Mutational Analysis of a Minibinder against the Holliday Junction Resolvase RusA

The target is RusA, a Holliday junction resolvase from Pseudobacteriovorax antillogorgiicola, encoded by a prophage; the sequence used may represent one domain of it. Enzymes of this family cut four-way DNA junctions. The structures and binding effects reported here are all computed, none measured.

Target sequence: MPDISFTVPVEPTPKNSTKWGRGRAYTPAKVRNAAQAIRDYIKENYRGAPLDGPLGLDVVYYRRRPASKRKSKVWADTKPDEDNYTKLFKDALEGILWTNDSRISDGRYRKMFTDGPGRIEFRLWQLQE

The site combines three surfaces. A helix runs from Q36 to N45 and presents the acidic residues D40 and E44 beside A37, Y41 and K43. Strands contribute T7, R64, R119 and E121. Loops supply P9, V10 and E11 on one side and D115, G116, P117 and G118 on the other, with R47 at the margin. The site is thus partly acidic, partly basic and partly lined with proline.

The binder is a minibinder of 73 residues. In the starting model, helix 1 places Y10, I13 and Y14 over the target's prolines and R24 against E44, while R26 pairs with D40. Helix 2 and the loop after it bring A38, A39, F40 and F45 to R64 and the 115–118 loop.

Starting binder: RLSDEELEEYLRIYFRAAWLQLDRGRASGAEALEQLYAAFGYPEFLSPRGRAIFERWVEEFRRTGRPPFPVRR

Backbone model:
């Protein structure tokens, strides 16, 4: 019943389409490392079993503000796309916070600039029937 | 921007997270440092003073495998 919330100290990283090299699929090291950092942080800070849904999820991807952007600009409205950030995030935490990301029925995902370091803040809860 | 106190609070959180990956054998030291640089946008994100603080913490982490504060498993 209680909400789960965390601030994950990892720069938001997109998971784009599968890359190919020398005739086989591979995951770029940057994508793999970001996913592993998210997993390791949650494993150290969450003691429960993966939740089996139905689930609500509210995520903010805080990107570092580029030097070219005005300090008043709050919403990050450029690449990478929000769904690519969410793809990495959901894949990383499958088997840790949720049994399957299909259990997430109510999702809110925001992409914002920060003047602090890049991070991912989220809240996760069981939906009521 | 960030005060020195705010920067140090973020550094504690992020360096502890980096240490955990290293301590658990989930990342090399180089990989953990790369993630710290990505999150803090060094050198372009931090002020010159912030860069100096960040570099002192990176140097301690590189030298010892630990942040410049006590950590527990």

1. The first mutant carries L to R at position 20 (helix 1) and A to E at position 38 (helix 2). The interaction with the target is predicted to be much weakened, and the starting design remains the parent. In the parent, L20 only grazes target E44, while A38 lies against E11 and its backbone hydrogen-bonds to R64. The mutant has no reliable modelled placement. Glutamate near the target's E11 may be repelled, but arginine near E44 should be tolerable, so the contacts explain the result only in part.

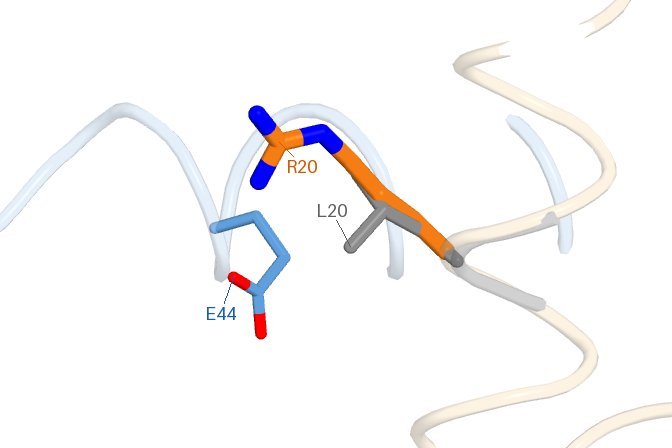
Close-up of L20R laid onto the earlier design's pose, with the old side chain gray, the new one orange and target residue E44 blue. These views use one predicted model apiece and draw its polar contacts as dashes; the text goes by what most predictions agree on, which may be fewer bonds.

2. The next mutant combines Q to L at position 35 with A to Q at position 39, both in helix 2. In silico, its affinity declines relative to the parent, which is retained. The Q35 side chain hydrogen-bonds to the backbone of target N33, and the backbone of A39 pairs with that of G118. Neither contact can be traced in the mutant, whose pose is uncertain. Leucine cannot form the polar contact of Q35, which may contribute to the loss.

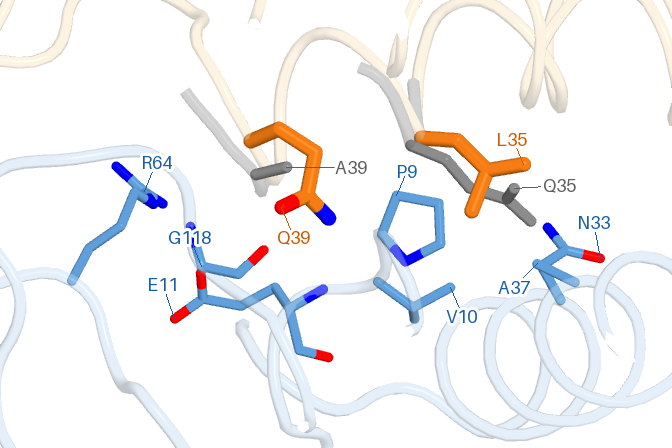
Close-up of A39Q and Q35L with target residues P9, V10, E11, N33, A37, R64 and G118.

3. This mutant carries Y to L at position 10, R to P at position 26 and F to G at position 40. Its recognition of the target is predicted to be far poorer than the parent's, and the parent stands. Y10 and F40 both lie against target P117, and R26 covers Q36 while forming a salt bridge with D40. No dependable pose replaces these contacts. The mutations together remove two aromatic rings and a positive charge, a plausible though unapportioned cause.

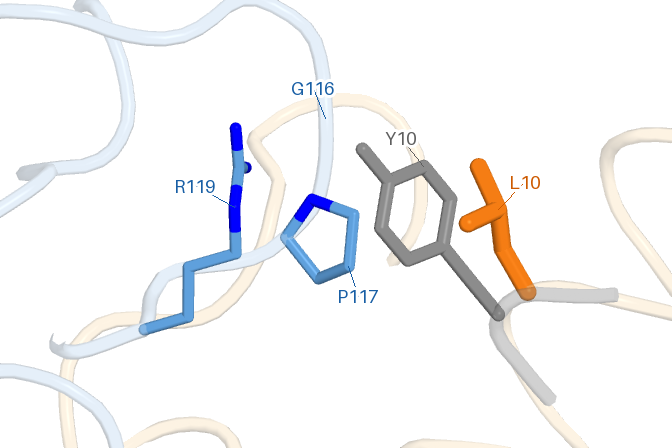
Close-up of Y10L laid onto the earlier design's pose, with target residues G116, P117 and R119.

4. Two helix 1 mutations are paired here: Y to W at position 14 and L to K at position 20. The change is predicted to hurt binding badly, so the parent is unchanged. Y14 rests on P9, P117 and G118, and its side chain hydrogen-bonds to the backbone of G118; L20 is peripheral, near E44. The mutant's placement is unresolved. Tryptophan is bulkier than tyrosine and may fit poorly, whereas lysine near an acidic residue offers no obvious reason for failure.

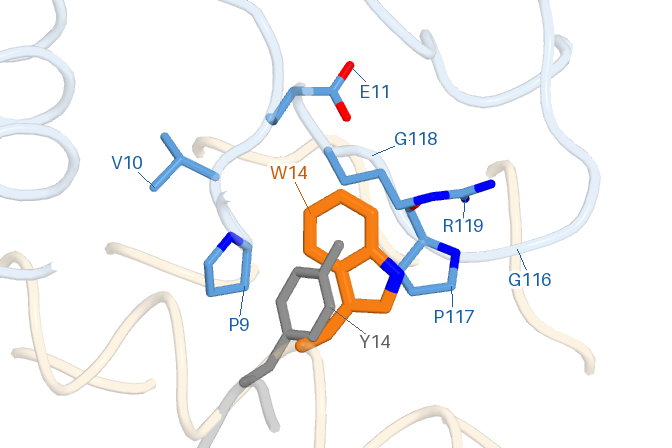
Close-up of Y14W laid onto the earlier design's pose, with target residues P9, V10, E11, G116, P117, G118 and R119.

5. The mutations are R to M at position 1, in the N-terminal loop, and I to A at position 13, in helix 1. With both in place, the target is predicted to be engaged better than by the parent, and this mutant becomes the new parent. R1 sits close to target K71, a like charge; M1 makes no steady contact. A13 still touches P9, as I13 does. Relief of charge repulsion is a possible reason, but the two mutations are not separated.

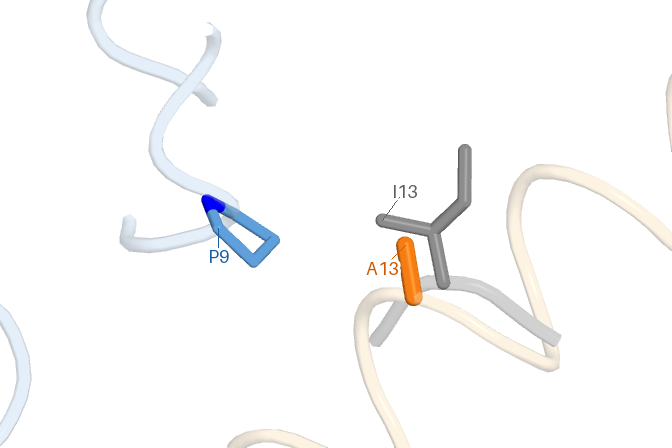
Close-up of I13A with target residue P9.

6. L to M at position 20, Y to I at position 37 and F to L at position 45 are introduced together. The mutant binds the target much worse, probably, and is discarded. In the current parent, L20 lies against D40, Y37 is marginal to R64, and F45 covers D115, G116 and P117. The mutant yields no trustworthy pose. Leucine lacks the aromatic ring of F45, which may matter beside a proline, though the other two mutations could share responsibility.

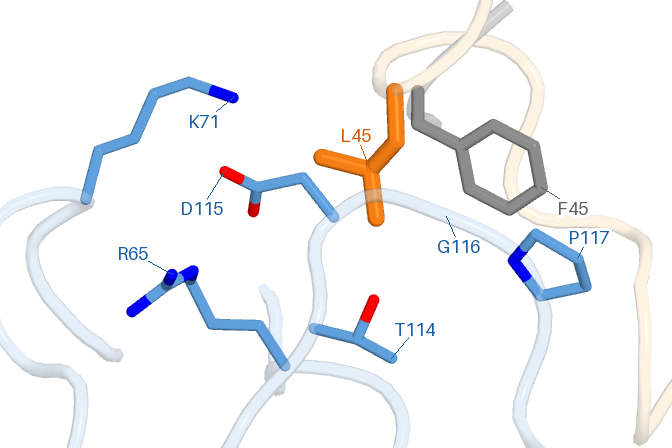
Close-up of F45L with target residues R65, K71, T114, D115, G116 and P117.

7. This mutant has A to L at position 17 and D to R at position 23, both in helix 1, and F to Y at position 45. The interaction with the target is predicted to be strengthened, and the mutant becomes the parent. L17 covers P9 and Y41, where A17 merely brushes P9. Y45 keeps the contacts of F45 and adds R64. R23 has no steady contact in this model. R24 gains a salt bridge with D40, while Y14 loses its packing on G118. The larger apolar surface at position 17 is one likely contributor.

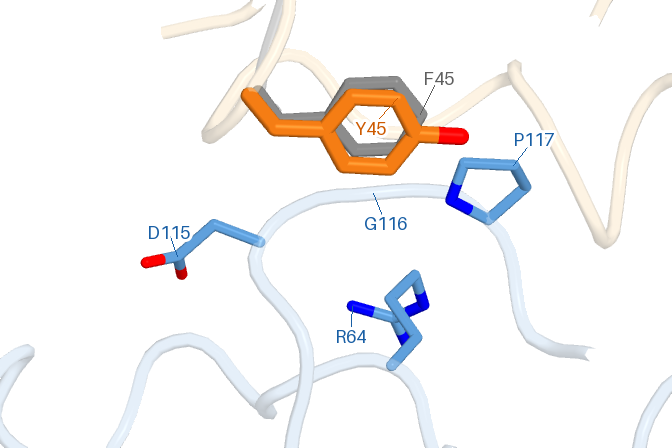
Close-up of F45Y with target residues R64, D115, G116 and P117.

8. Here Y to H at position 14, R to M at position 26 and E to D at position 34 are combined. In silico, the mutant's affinity falls far below that of the parent, which is kept. Y14 contacts P9 and P117 and bonds to the backbone of G118, R26 pairs with D40, and E34 only skims K30. The mutant's pose is not reliable. Methionine carries no charge to answer D40, a probable part of the cost.

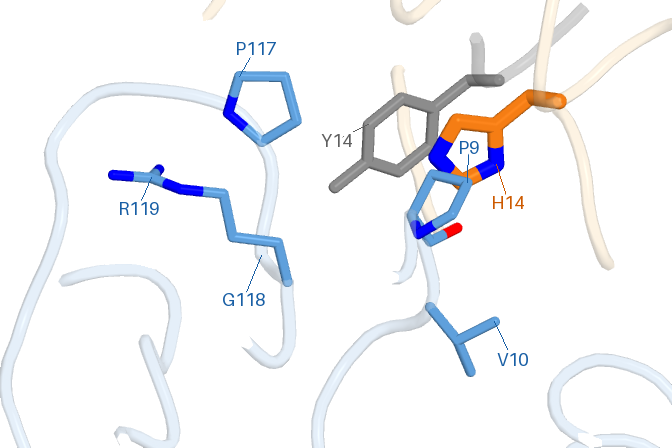
Close-up of Y14H with target residues P9, V10, P117, G118 and R119.

9. Three helix 1 mutations are made: E to R at position 9, Y to V at position 10 and L to I at position 20. Recognition of the target is predicted to improve over the parent, and the mutant takes its place. E9 has no steady contact, whereas R9 meets T7 and forms a salt bridge with E121. V10 keeps P117 and R119 but gives up a hydrogen bond to R119; I20 adds Y41 to D40 and E44. The pose also shifts: the M1 backbone pairs with that of D115, L2 reaches P117, and E6 forms a salt bridge with R119, while Q21 loses contacts. The new charge pairs may help, but no single mutation can be credited.

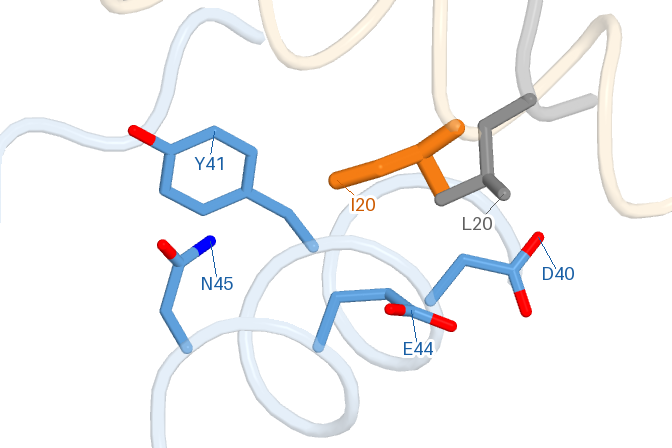
Close-up of L20I with target residues D40, Y41, E44 and N45.

10. The mutant carries M to L at position 1, L to Y at position 2 and R to Y at position 24. The change is predicted to hurt binding, and the parent is retained. The M1 backbone pairing with D115 disappears, Y2 keeps G116 but not P117, and V10 also leaves P117. R24 bridges both D40 and E44 in the parent; Y24 retains only packing on D40 and a hydrogen bond to E44. Loss of positive charge between two acidic residues is a reasonable partial explanation.

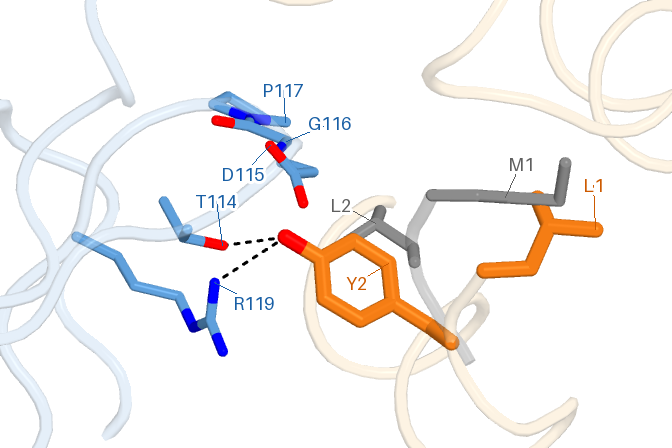
Close-up of L2Y and M1L with target residues T114, D115, G116, P117 and R119.

11. R to F at position 9, I to L at position 20 and R to L at position 24 are tested together. With them in place, the target is predicted to be engaged far worse than by the parent, which stands. F9 still covers T7 but loses E121, L24 keeps D40 without any salt bridge, and L20 drops Y41. The M1, L2 and E6 contacts with D115, P117 and R119 vanish as well. Removing two positive charges that face acidic residues probably accounts for part of the decline.

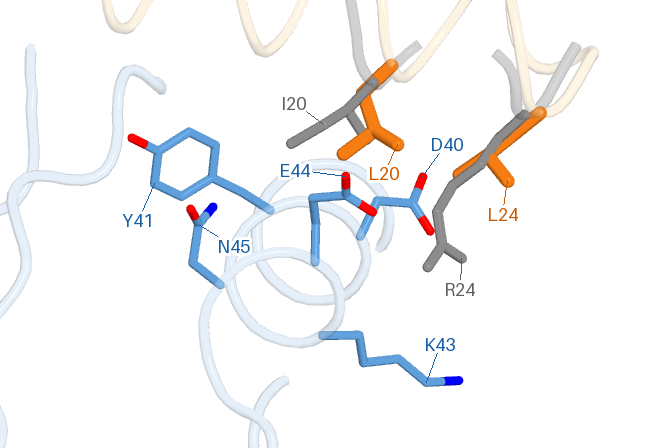
Close-up of I20L and R24L with target residues D40, Y41, K43, E44 and N45.

12. This mutant pairs A to D at position 13 with F to W at position 40. It binds the target much worse, probably, and the parent remains. A13 touches T7 and P9; D13 retains only P9. W40 still lies on P117, as F40 does. Elsewhere, L2 leaves P117 and E6 loses R119. A charged side chain may suit the apolar surface of P9 poorly, but the effect of tryptophan is not isolated.

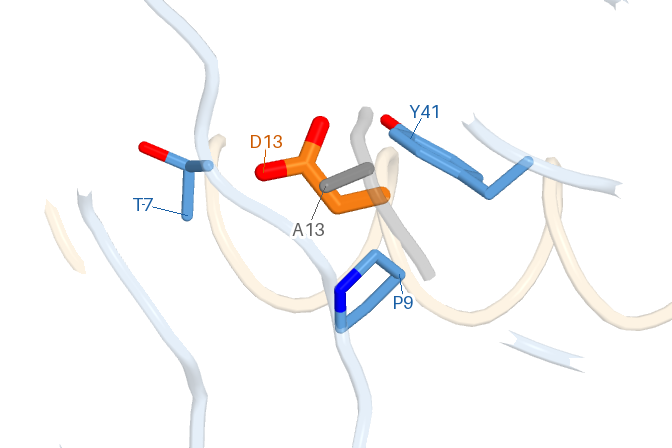
Close-up of A13D with target residues T7, P9 and Y41.

13. M to R at position 1, R to L at position 9 and L to Y at position 17 make up the next mutant. The interaction with the target is predicted to be greatly weakened, and the parent is kept. R1 scarcely meets D115, and L9 holds T7 but not the salt bridge with E121. Y17 actually adds A37 to P9 and Y41, so its contacts do not explain the loss. The missing charge at position 9 is the clearer candidate.

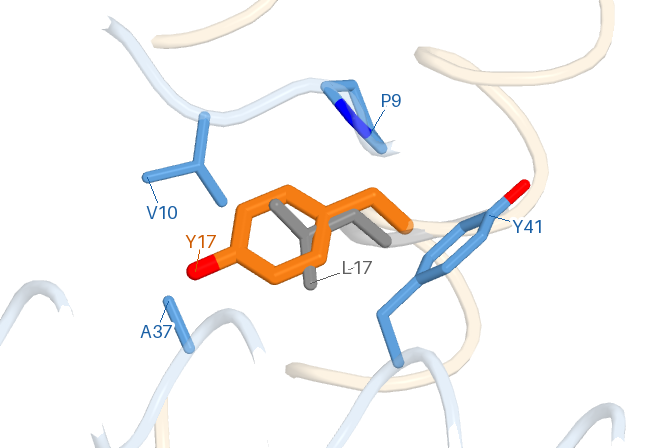
Close-up of L17Y with target residues P9, V10, A37 and Y41.

14. The mutations are I to K at position 20, R to H at position 26 and A to F at position 39. In silico, the mutant's affinity declines sharply relative to the parent, which is unchanged. I20 lies on D40, Y41 and E44, R26 pairs with D40, and A39 touches P117. The mutant cannot be placed with confidence. Phenylalanine is much larger than alanine and may be hard to accommodate at position 39.

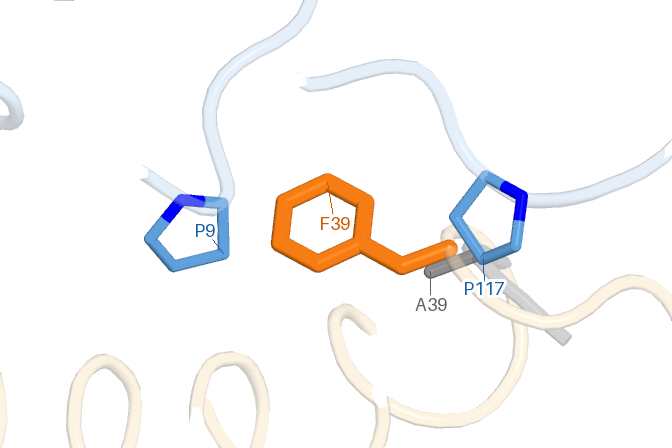
Close-up of A39F laid onto the earlier design's pose, with target residues P9 and P117.

15. A to L at position 13, R to S at position 26 and R to K at position 72 are combined. Recognition of the target is predicted to be far poorer than in the parent, which is retained. L13 keeps both T7 and P9, so its direct contacts do not account for the result. S26 still hydrogen-bonds to D40 but loses the salt bridge and Q36. R72, near the like-charged R47, becomes a lysine without steady contact. The uncharged residue at position 26 is a likely contributor.

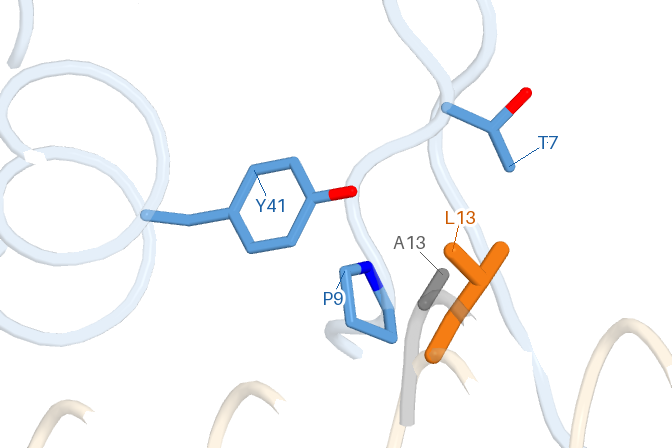
Close-up of A13L with target residues T7, P9 and Y41.

16. This mutant has R to M at position 9, R to K at position 24 and R to F at position 72. The change is predicted to hurt binding, and the parent stands. M9 covers T7 without reaching E121 by charge. K24 lies on D40, yet neither salt bridge of R24 is modelled, although lysine is also positive. F72 gains E44 and N45, which evidently does not compensate. Loss of the charged partner for E121 offers a partial reason.

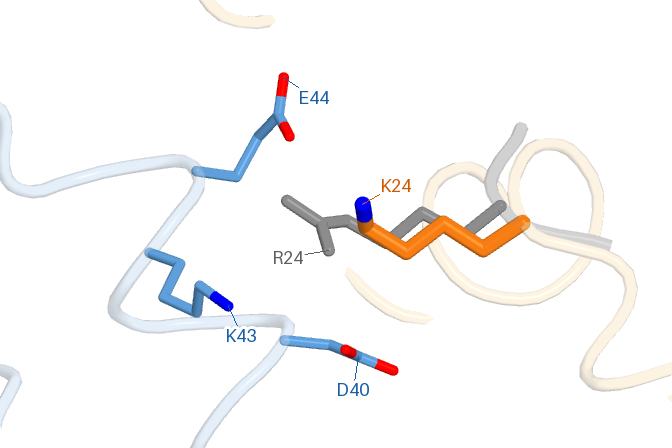
Close-up of R24K with target residues D40, K43 and E44.

17. Y to N at position 14, R to E at position 26 and F to R at position 40 are introduced. With them in place, the target is predicted to be engaged far worse than by the parent, which is kept. The parent's contacts at these positions are those of Y14 with P9, P117 and G118, R26 with Q36 and D40, and F40 with P117. No credible pose emerges. Glutamate opposite D40 sets like charges together, a probable penalty.

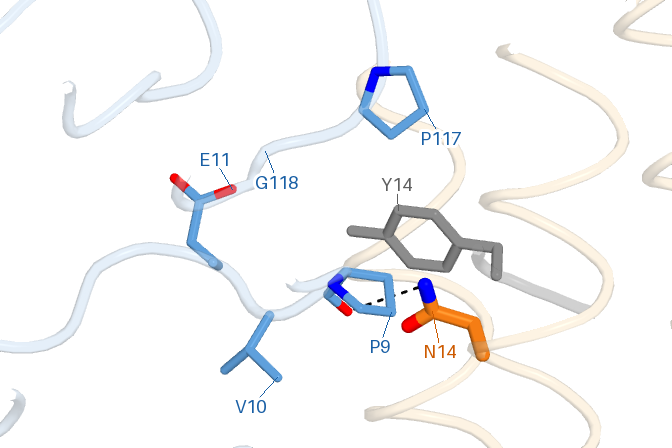
Close-up of Y14N with target residues P9, V10, E11, P117 and G118.

18. The mutant carries R to Y at position 16, Y to N at position 42 and R to P at position 72. It binds the target worse, probably, and the parent is retained. Y16 still covers Y41 and N45 but loses the hydrogen bond to N45. Y42 packs on R64 and hydrogen-bonds to it, whereas N42 has no steady contact; P72 has none either. The smaller, non-aromatic side chain at position 42 may explain part of the loss.

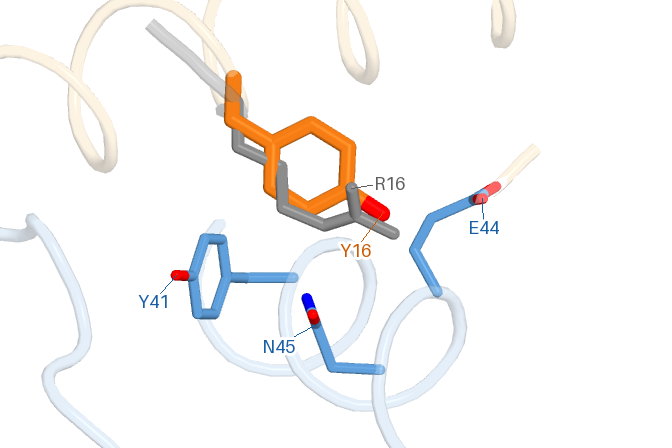
Close-up of R16Y with target residues Y41, E44 and N45.

19. Y to M at position 14, R to H at position 26 and R to L at position 72 are made together. The interaction with the target is predicted to be much weakened, and the parent again stands. M14 retains P9 and P117 but cannot replace the tyrosine's hydrogen bond to the backbone of G118. H26 keeps Q36 and D40, with a hydrogen bond in place of the salt bridge. These lost polar contacts are a plausible partial cause.

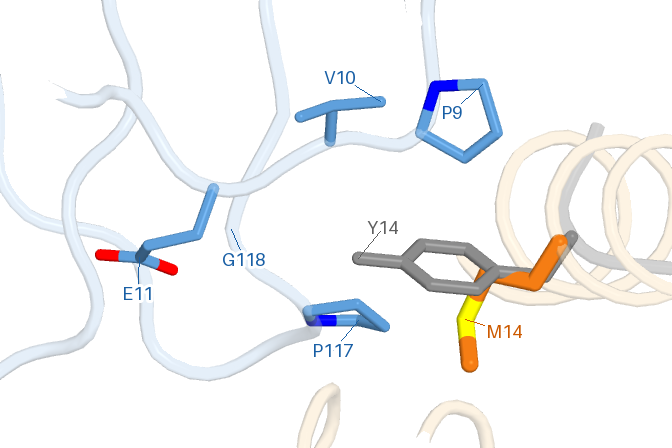
Close-up of Y14M with target residues P9, V10, E11, P117 and G118.

The best design overall is therefore the ninth mutant, predicted to bind far better than the start. It differs by R1M, E9R, Y10V, I13A, A17L, L20I, D23R and F45Y. Whether it binds in reality is unknown.

Final binder: MLSDEELERVLRAYFRLAWIQLRRGRASGAEALEQLYAAFGYPEYLSPRGRAIFERWVEEFRRTGRPPFPVRR

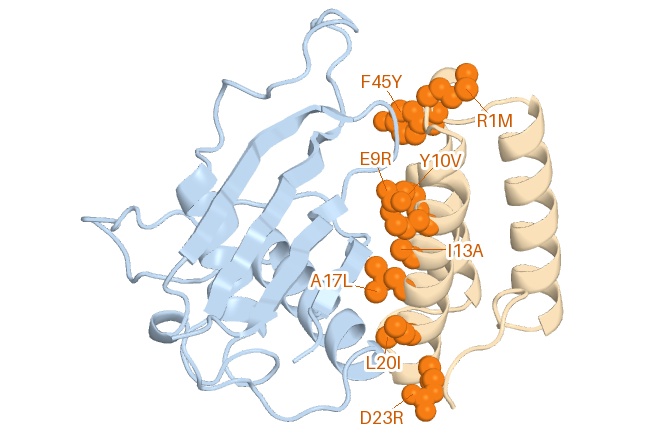
The whole final complex, with the target pale blue, the binder pale orange and the side chains that differ from the start shown as orange spheres.

What this target wants from a binder can be stated only as what the predictions favor, since every mutant combines at least two mutations. Towards the acidic helix, they favor arginine at positions 24 and 26, facing D40 and E44. Every substitution tried there accompanies a loss, including lysine at 24 and histidine at 26. Arginine at position 9 supplies a charge for E121, and phenylalanine, leucine and methionine all forfeit it. Position 20 suits isoleucine, lying against D40, Y41 and E44; lysine fails there in both combinations tried, despite the acidic neighbours.

Around the prolines, tyrosine at position 14 is favored for combining packing with a hydrogen bond to G118; tryptophan, histidine, asparagine and methionine all appear in losing mutants. Phenylalanine at position 40 and an aromatic residue at position 45, best as tyrosine, serve the P117 side. Alanine at position 13 and leucine at position 17 cover P9, and larger or charged replacements at 13 fare badly in combination. Small residues also appear preferable at positions 38 and 39, close to the target backbone.

The things to avoid are acidic side chains facing D40 or E11, the loss of arginines that answer acidic residues, and bulk where helix 2 lies close. Retained local packing is not sufficient: several losing mutants keep it while the contacts of M1, L2 and E6 with the 115–119 region disappear.